# Side-chain replacements in an antibody Fv modelled against KhpA

KhpA is a bacterial RNA-binding protein, and the sequence used here may represent a single domain of it.

Target sequence: MSRYFDTVNFLVENLVEDKSSFHLESNEKGKSIFIKIIVDETNMGKLIGKNGRIITSIRTLISSIAKKENKIVKIEIKKAG

The binder is an antibody Fv, numbered sequentially along each chain.

Starting design: VH: EVQLQQSGAELVKPGASVKLSCTASGFTFTRVNMHWVKQRPEKGLEWIGRIVIRNGEIKYDPKFQDKATITADTSSNTAYLQLSSLTSEDTAVYYCAGKAILEKLYWGQGTTLTVSS VL: DIQMTQSPASLSASVGETVTITCRASGNVFKVLAWYQQKQGKSPQLLVYNAEDLEDGVPSRFSGSGSGTQYSLKINSLQPEDFGSYYCQHDLDPPYTFGGGTKLEIK

The predicted pose of the binder on its target:
Amino acid sequence: MSRYFDTVNFLVENLVEDKSSFHLESNEKGKSIFIKIIVDETNMGKLIGKNGRIITSIRTLISSIAKKENKIVKIEIKKAG
Amino acid sequence: EVQLQQSGAELVKPGASVKLSCTASGFTFTRVNMHWVKQRPEKGLEWIGRIVIRNGEIKYDPKFQDKATITADTSSNTAYLQLSSLTSEDTAVYYCAGKAILEKLYWGQGTTLTVSS
Amino acid sequence: DIQMTQSPASLSASVGETVTITCRASGNVFKVLAWYQQKQGKSPQLLVYNAEDLEDGVPSRFSGSGSGTQYSLKINSLQPEDFGSYYCQHDLDPPYTFGGGTKLEIK
Repeated sequence: MSRYFDTVNFLVENLVEDKSSFHLESNEKGKSIFIKIIVDETNMGKLIGKNGRIITSIRTLISSIAKKENKIVKIEIKKAG
Repeated sequence: EVQLQQSGAELVKPGASVKLSCTASGFTFTRVNMHWVKQRPEKGLEWIGRIVIRNGEIKYDPKFQDKATITADTSSNTAYLQLSSLTSEDTAVYYCAGKAILEKLYWGQGTTLTVSS
Repeated sequence: DIQMTQSPASLSASVGETVTITCRASGNVFKVLAWYQQKQGKSPQLLVYNAEDLEDGVPSRFSGSGSGTQYSLKINSLQPEDFGSYYCQHDLDPPYTFGGGTKLEIK
């Protein structure tokens, strides 16, 4: 697992009410890392935040770390099925 | 197998109250978010509200906040929709729809409520 | 609260045609949007979630697209069994409002 995966997992885990209400999927291709946050309906609004502020903040933080290591990280939030 | 079984059709008079039920089987009920949806004849779907069974949190569409009361009973795996001060505008089919954490959404079969003199 | 405006309200089309139904949200729903099909006398059935993801068992002639406030459901090569009503719903935050619906009639 990448350090970006671990960091995103830690942030989400502390933003949602229950660890069982989400999981992460990750895929790496070259220097690109794709992280998908799969979340229950009760946490969707919390992770996106008002006007997208929470998810934008997460993306900005991870991008800053990724640039230092010459990586590109893309983060997606999806509702579970 | 997962099922949501709703109570039978109701014929009630204006001004009365009614309590509709939705019984879940095949779920871990405490992990369910239970939704209620209204559909008047030849009208669209309207979201009424939802209860999070695990912690009892309830949210309503403001349009239904003074009309509907959502409750649940974990000992019987049953969610309830109570409608008060019934008028002809409450004549509709009422659906429950339930989703356990990170699982699929399931619909009940609907309960027809008729409010008539 | 976010309101969904769905168009058209009704639509007639022939078997084999391609049709598109649209929904406009009054605010960004961040692709947290579902499409339902409801046949007369039946409960709604989920077709698409997360704007673009097909529910298991849904034919590939159905597809969802969109972002921000604009979303579409496309049905390619319309079949007789596709007639019925279609609804969008956002499920970002309560209240989880539905669009007004589209009644699809096959010519």

The site on KhpA takes in helical residues (S20, S21, E41, T42, M44, G45, I48), strand residues (F22, H23, I38, K78, K79) and loop residues (E17, D40, N51, G52, A80, G81). Binder residues carry the prefix VH or VL, and unprefixed residues belong to the target. Every structure and binding effect described here is computed, not measured. Each round is compared with the working design, the best so far.

## VH I53V + VH L102F

VH I53, in CDR-H2, has no stable contact with the target, while VH L102, in CDR-H3, lies against S21, F22, V39, D40 and A80. The variant is predicted to be a stronger binder than the starting design and becomes the working design.

The valine remains out of contact, and the phenylalanine rests on H23 and A80. An aromatic ring may suit the surface beside the histidine, although the paired replacements share the credit.

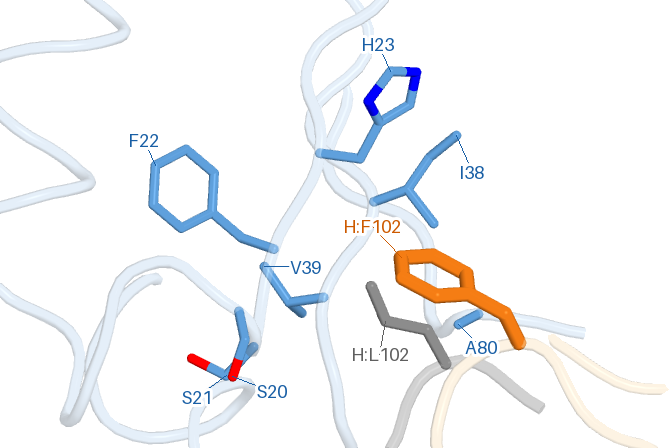
VH L102F near target F22, H23 and A80, with the old side chain in gray, the new one in orange and target residues in blue. The close-ups each come from a single predicted structure, whose polar contacts are dashed; only those that persist from model to model count as bonds in the text.

## VH V32L + VH K104N + VL Y49L + VL E52K

Only the framework residue VL Y49 keeps a contact here, with G81. Set against the working design, the variant's computed affinity comes out ahead, and all four replacements are carried forward.

VL L49 lies against K79, and the other new residues form no lasting contacts. VH K99 gives up a hydrogen bond to the G81 backbone and meets K79, while VL Y96 gains packing and a backbone hydrogen bond at E41. The benefit may come from this resettling, but no single replacement can claim it.

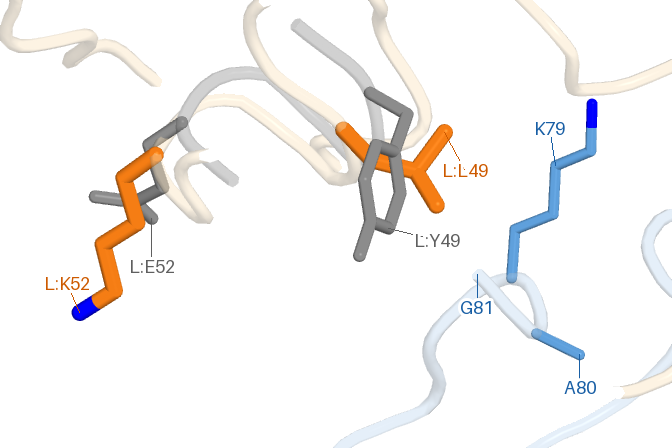
VL Y49L and VL E52K with target K79, A80 and G81.

## VH F102I

VH F102 now sits against F22, H23 and A80. Once it becomes isoleucine, the modelled interaction is severely undermined, and phenylalanine stays.

Isoleucine reaches only A80. Packing also lapses at S21, N51 and E41, and VH K99 lies close to the like-charged K79. A shorter, β-branched side chain probably cannot cover the surface that the ring spans, so hydrophobicity alone seems insufficient.

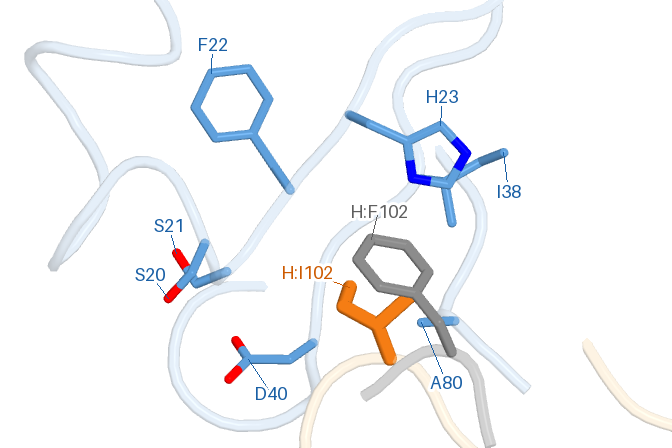
VH F102I near target F22, H23 and A80.

## VH N33D + VL F30Y + VL L49P + VL Y96D

VH N33 and VL Y96 both hydrogen-bond to E41, VL F30 covers I48, N51 and G52, and VL L49 touches K79. The variant's affinity is estimated to be far lower than that of the working design, which is retained.

The model finds no reliable binding arrangement. Aspartates placed beside E41 would be expected to repel it, though proline could also distort the framework and the tyrosine hydroxyl may fit poorly.

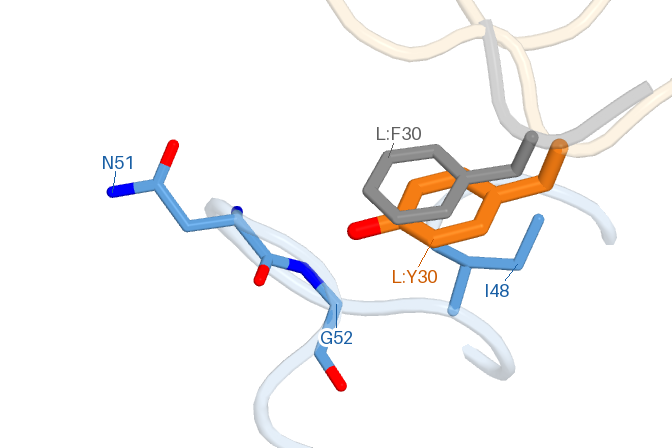
VL F30Y, overlaid on the earlier pose, with target I48, N51 and G52.

## VL N50W + VL L92Q

VL N50 lies along K78 and K79 and hydrogen-bonds to the K79 backbone, while VL L92 rests on I48. The predicted interaction suffers badly, and both replacements are discarded.

No trustworthy complex emerges. Tryptophan may be too bulky to preserve the hydrogen bond, and glutamine offers a polar group to a hydrophobic partner. Either could account for the loss.

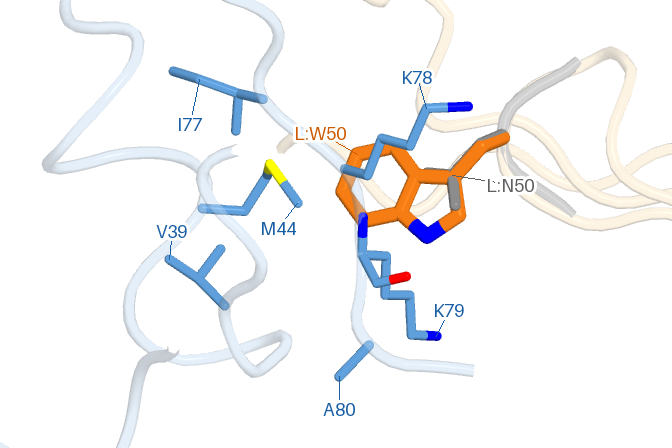
VL N50W, overlaid on the earlier pose, near target M44, K78 and K79.

## VH N55L + VL L49R

VH N55 only grazes E17, and VL L49 contacts K79. This variant is predicted to be a much weaker binder than the working design and is set aside.

The new leucine likewise just brushes E17. The arginine lies on G81 and hydrogen-bonds to its backbone, but contacts between VH K99 and K79 and between VL F30 and N51 disappear. Added positive charge near the target's lysines may cost more than the hydrogen bond returns.

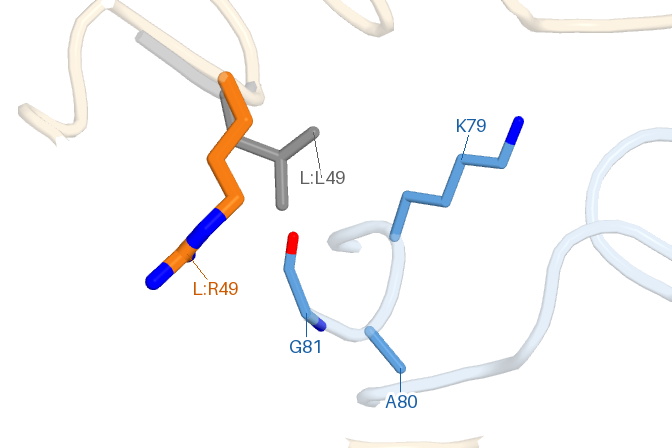
VL L49R with target K79, A80 and G81.

## VH R50N + VH V52I

VH R50 forms a salt bridge with E41, and VH V52 is in marginal contact with T42. The variant's computed affinity comes out behind, so the working design stands.

Isoleucine settles against T42, but asparagine keeps no hold on the target, and VH N33 no longer packs against E41. The extra packing probably fails to repay the loss of a charged partner for the glutamate.

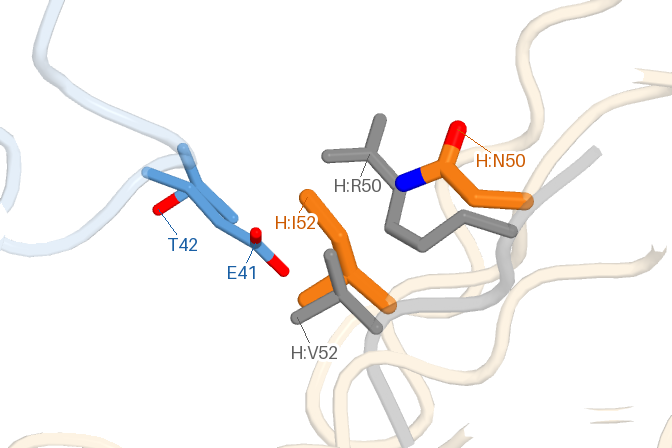
VH V52I and VH R50N with target E41 and T42.

## VH L105P

VH L105, in CDR-H3, makes no persistent contact. Once proline is introduced, the predicted interaction is strengthened, and the variant becomes the working design.

The proline is also out of contact. VH K99 shifts its packing from K79 to E41 and G81, VL L49 moves from K79 to G81, and VL Y96 loses its packing against E41. These exchanges do not clearly explain the gain. Proline restricts the backbone and may favor a suitable loop shape.

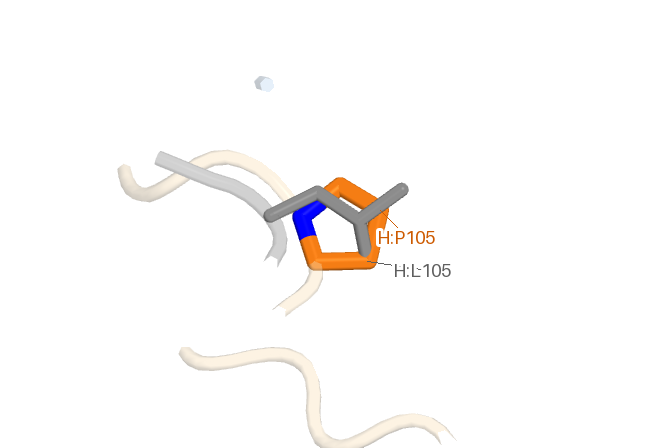
VH L105P, with no target residue close enough to be drawn.

## VH K99G

VH K99 touches E41 and G81 and hydrogen-bonds to the A80 backbone. The glycine variant's affinity is estimated to be far below that of the working design, and lysine is kept.

The complex can no longer be modelled with confidence. Glycine removes both the reach and the charge of lysine, and it may also loosen CDR-H3.

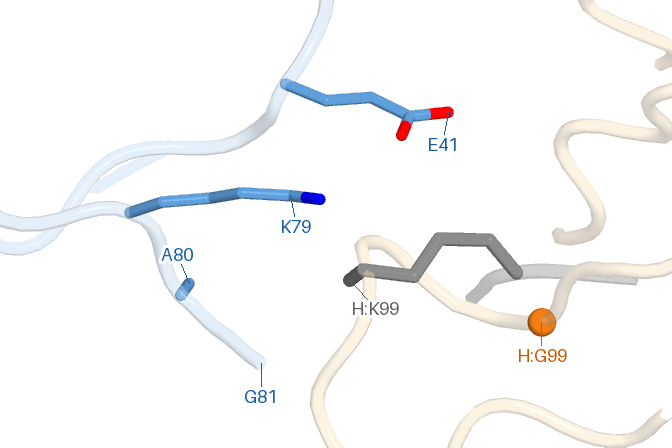
VH K99G, overlaid on the earlier pose, with target E41, K79, A80 and G81.

## VH R54N + VL L49Y

VH R54 forms a salt bridge with E17, and VL L49 rests on G81. The modelled interaction suffers greatly, and neither replacement is adopted.

The restored tyrosine still touches G81, although VH K99 ceases to, and asparagine loses contact with the target. The missing salt bridge is a plausible cause, but a cost from the tyrosine cannot be excluded.

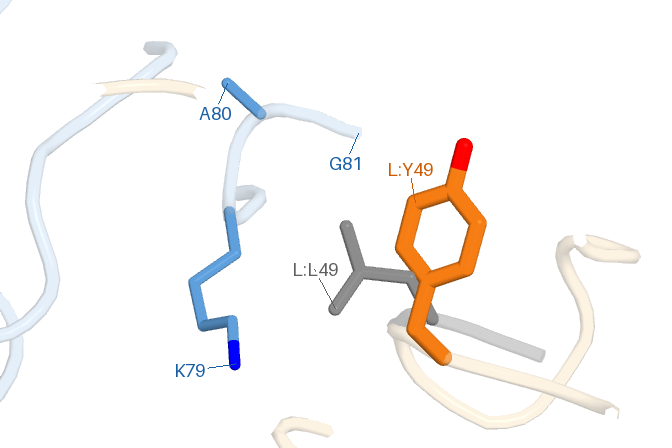
VL L49Y with target K79, A80 and G81.

## VH E103S + VL D53Y + VL D91S + VL L92I

VH E103 skims A80 and G81, while VL D53 and VL D91 form salt bridges with K78 and K79, respectively. VL L92 contacts I48 and shares a backbone hydrogen bond with G45. The variant is predicted to bind much more weakly than the working design and is dropped.

Its placement on the target is uncertain. Stripping the acidic partners from the lysines is a likely cause, though isoleucine also changes the shape presented to I48.

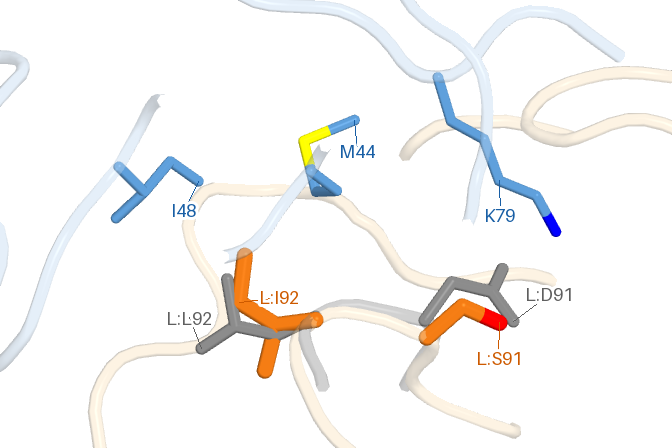
VL L92I and VL D91S, overlaid on the earlier pose, with target M44, I48 and K79.

## VL L92N

Here VL L92, the neighbor of G45 and I48, is replaced alone. The computed affinity comes out far behind that of the working design, so leucine remains.

No dependable pose is found. Asparagine could in principle make the same backbone hydrogen bond, which points to the loss of nonpolar packing against I48. The glutamine and isoleucine variants, though combined with other changes, are consistent with a preference for leucine itself.

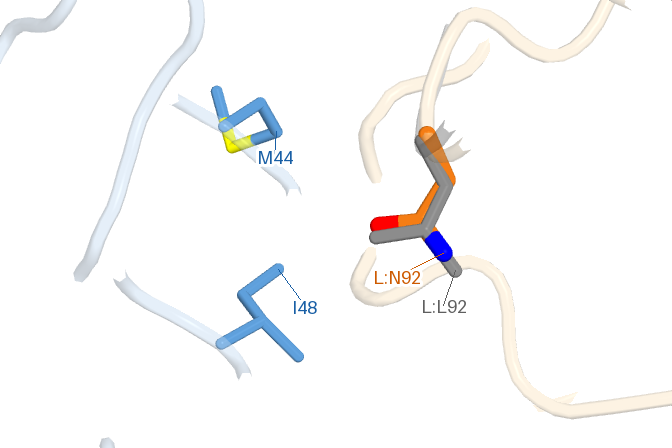
VL L92N, overlaid on the earlier pose, with target M44 and I48.

## VH R54A + VH F102M + VH E103V + VL Y96H

VH R54 pairs with E17, VH F102 covers F22, H23, I38 and A80, VH E103 lightly touches A80 and G81, and VL Y96 hydrogen-bonds to the E41 backbone. Once all are replaced, the predicted interaction is sharply undermined, and the working design is unchanged.

The model yields no convincing complex. A salt bridge, an aromatic surface and a hydroxyl are removed together, so their costs cannot be separated.

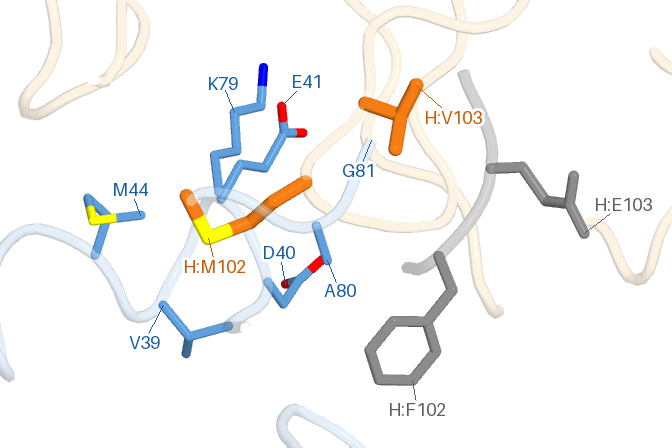
VH F102M and VH E103V, overlaid on the earlier pose, near target D40, E41, A80 and G81.

## VH N33I + VL L49Y

VH N33 lies against E41 and hydrogen-bonds to it, and VL L49 touches G81. The variant's affinity is estimated to be much lower than that of the working design, and it is not kept.

No binding mode is well supported. Isoleucine cannot supply the side-chain hydrogen bond, and neither could the earlier aspartate donate one, which suggests that E41 favors a donor here. The tyrosine may again contribute.

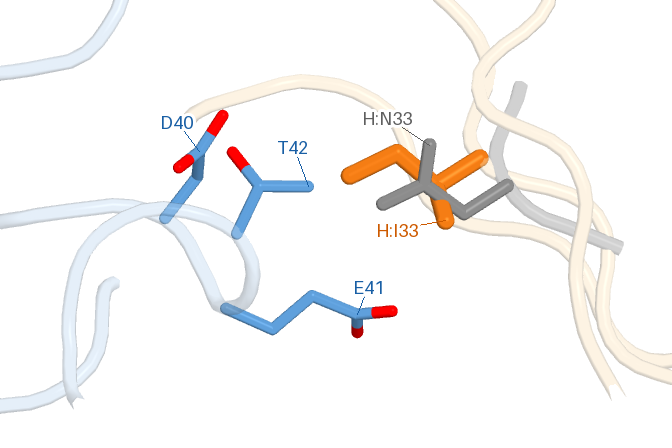
VH N33I with target D40, E41 and T42.

## VL F30I + VL Y96H

VL F30 spreads over I48, N51 and G52, and VL Y96 bonds to the E41 backbone. The computed interaction suffers heavily, and both original residues stay.

The Fv has no reliably predicted position. Isoleucine lacks the flat face of phenylalanine, and histidine may be too short to stand in for tyrosine.

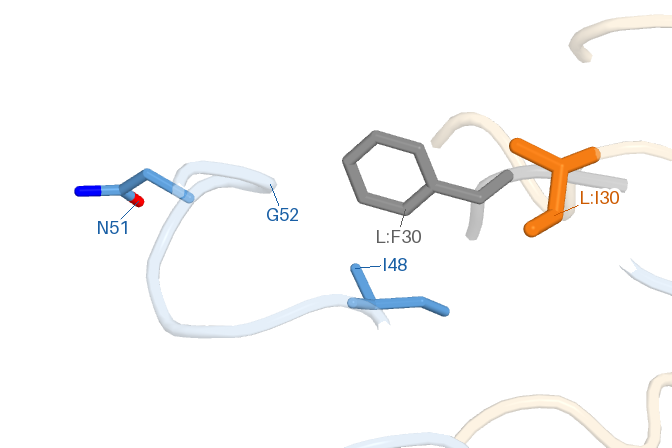
VL F30I with target I48, N51 and G52.

## The resulting design and the preferences of KhpA

The best design carries VH V32L + VH I53V + VH L102F + VH K104N + VH L105P + VL Y49L + VL E52K. It is predicted to bind far better than the starting design, with a confidently modelled interface.

Final design: VH: EVQLQQSGAELVKPGASVKLSCTASGFTFTRLNMHWVKQRPEKGLEWIGRIVVRNGEIKYDPKFQDKATITADTSSNTAYLQLSSLTSEDTAVYYCAGKAIFENPYWGQGTTLTVSS VL: DIQMTQSPASLSASVGETVTITCRASGNVFKVLAWYQQKQGKSPQLLVLNAKDLEDGVPSRFSGSGSGTQYSLKINSLQPEDFGSYYCQHDLDPPYTFGGGTKLEIK

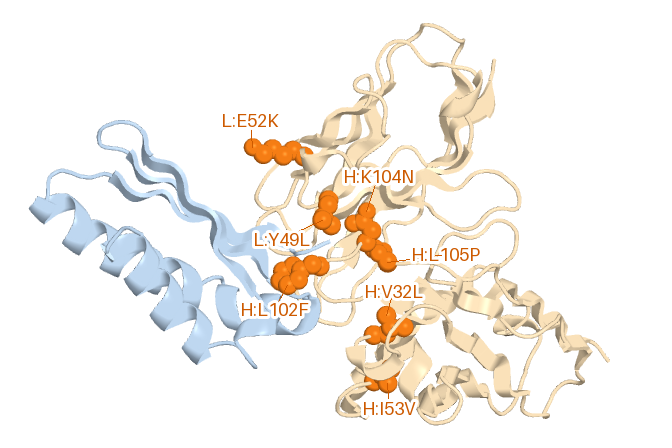
The whole final complex, with the target in pale blue, the binder in pale orange and side chains that differ from the start as orange spheres.

Single replacements give the clearest guidance. The predictions favor an aromatic ring at VH 102 against F22, H23, I38 and A80, leucine at VL 92 against I48, and lysine at VH 99 reaching E41 and the A80 backbone. They also favor proline at VH 105, away from the target.

Combined replacements suggest, less firmly, that the site wants complementary charge: arginines at VH 54 and VH 50 for E17 and E41, and aspartates at VL 53 and VL 91 for K78 and K79. Hydrogen bonds from VH N33 and VL Y96 to E41 and from VL N50 to K79 appear worth keeping, as does the ring of VL F30 over I48. VH H35, VH I101 and VL V32 also line the interface but are untested.

The predictions disfavor isoleucine at VH 102, glycine at VH 99 and a polar side chain at VL 92. More tentatively, they argue against acids beside E41, added positive charge near K79, extra bulk at VL 50 and the loss of existing salt bridges.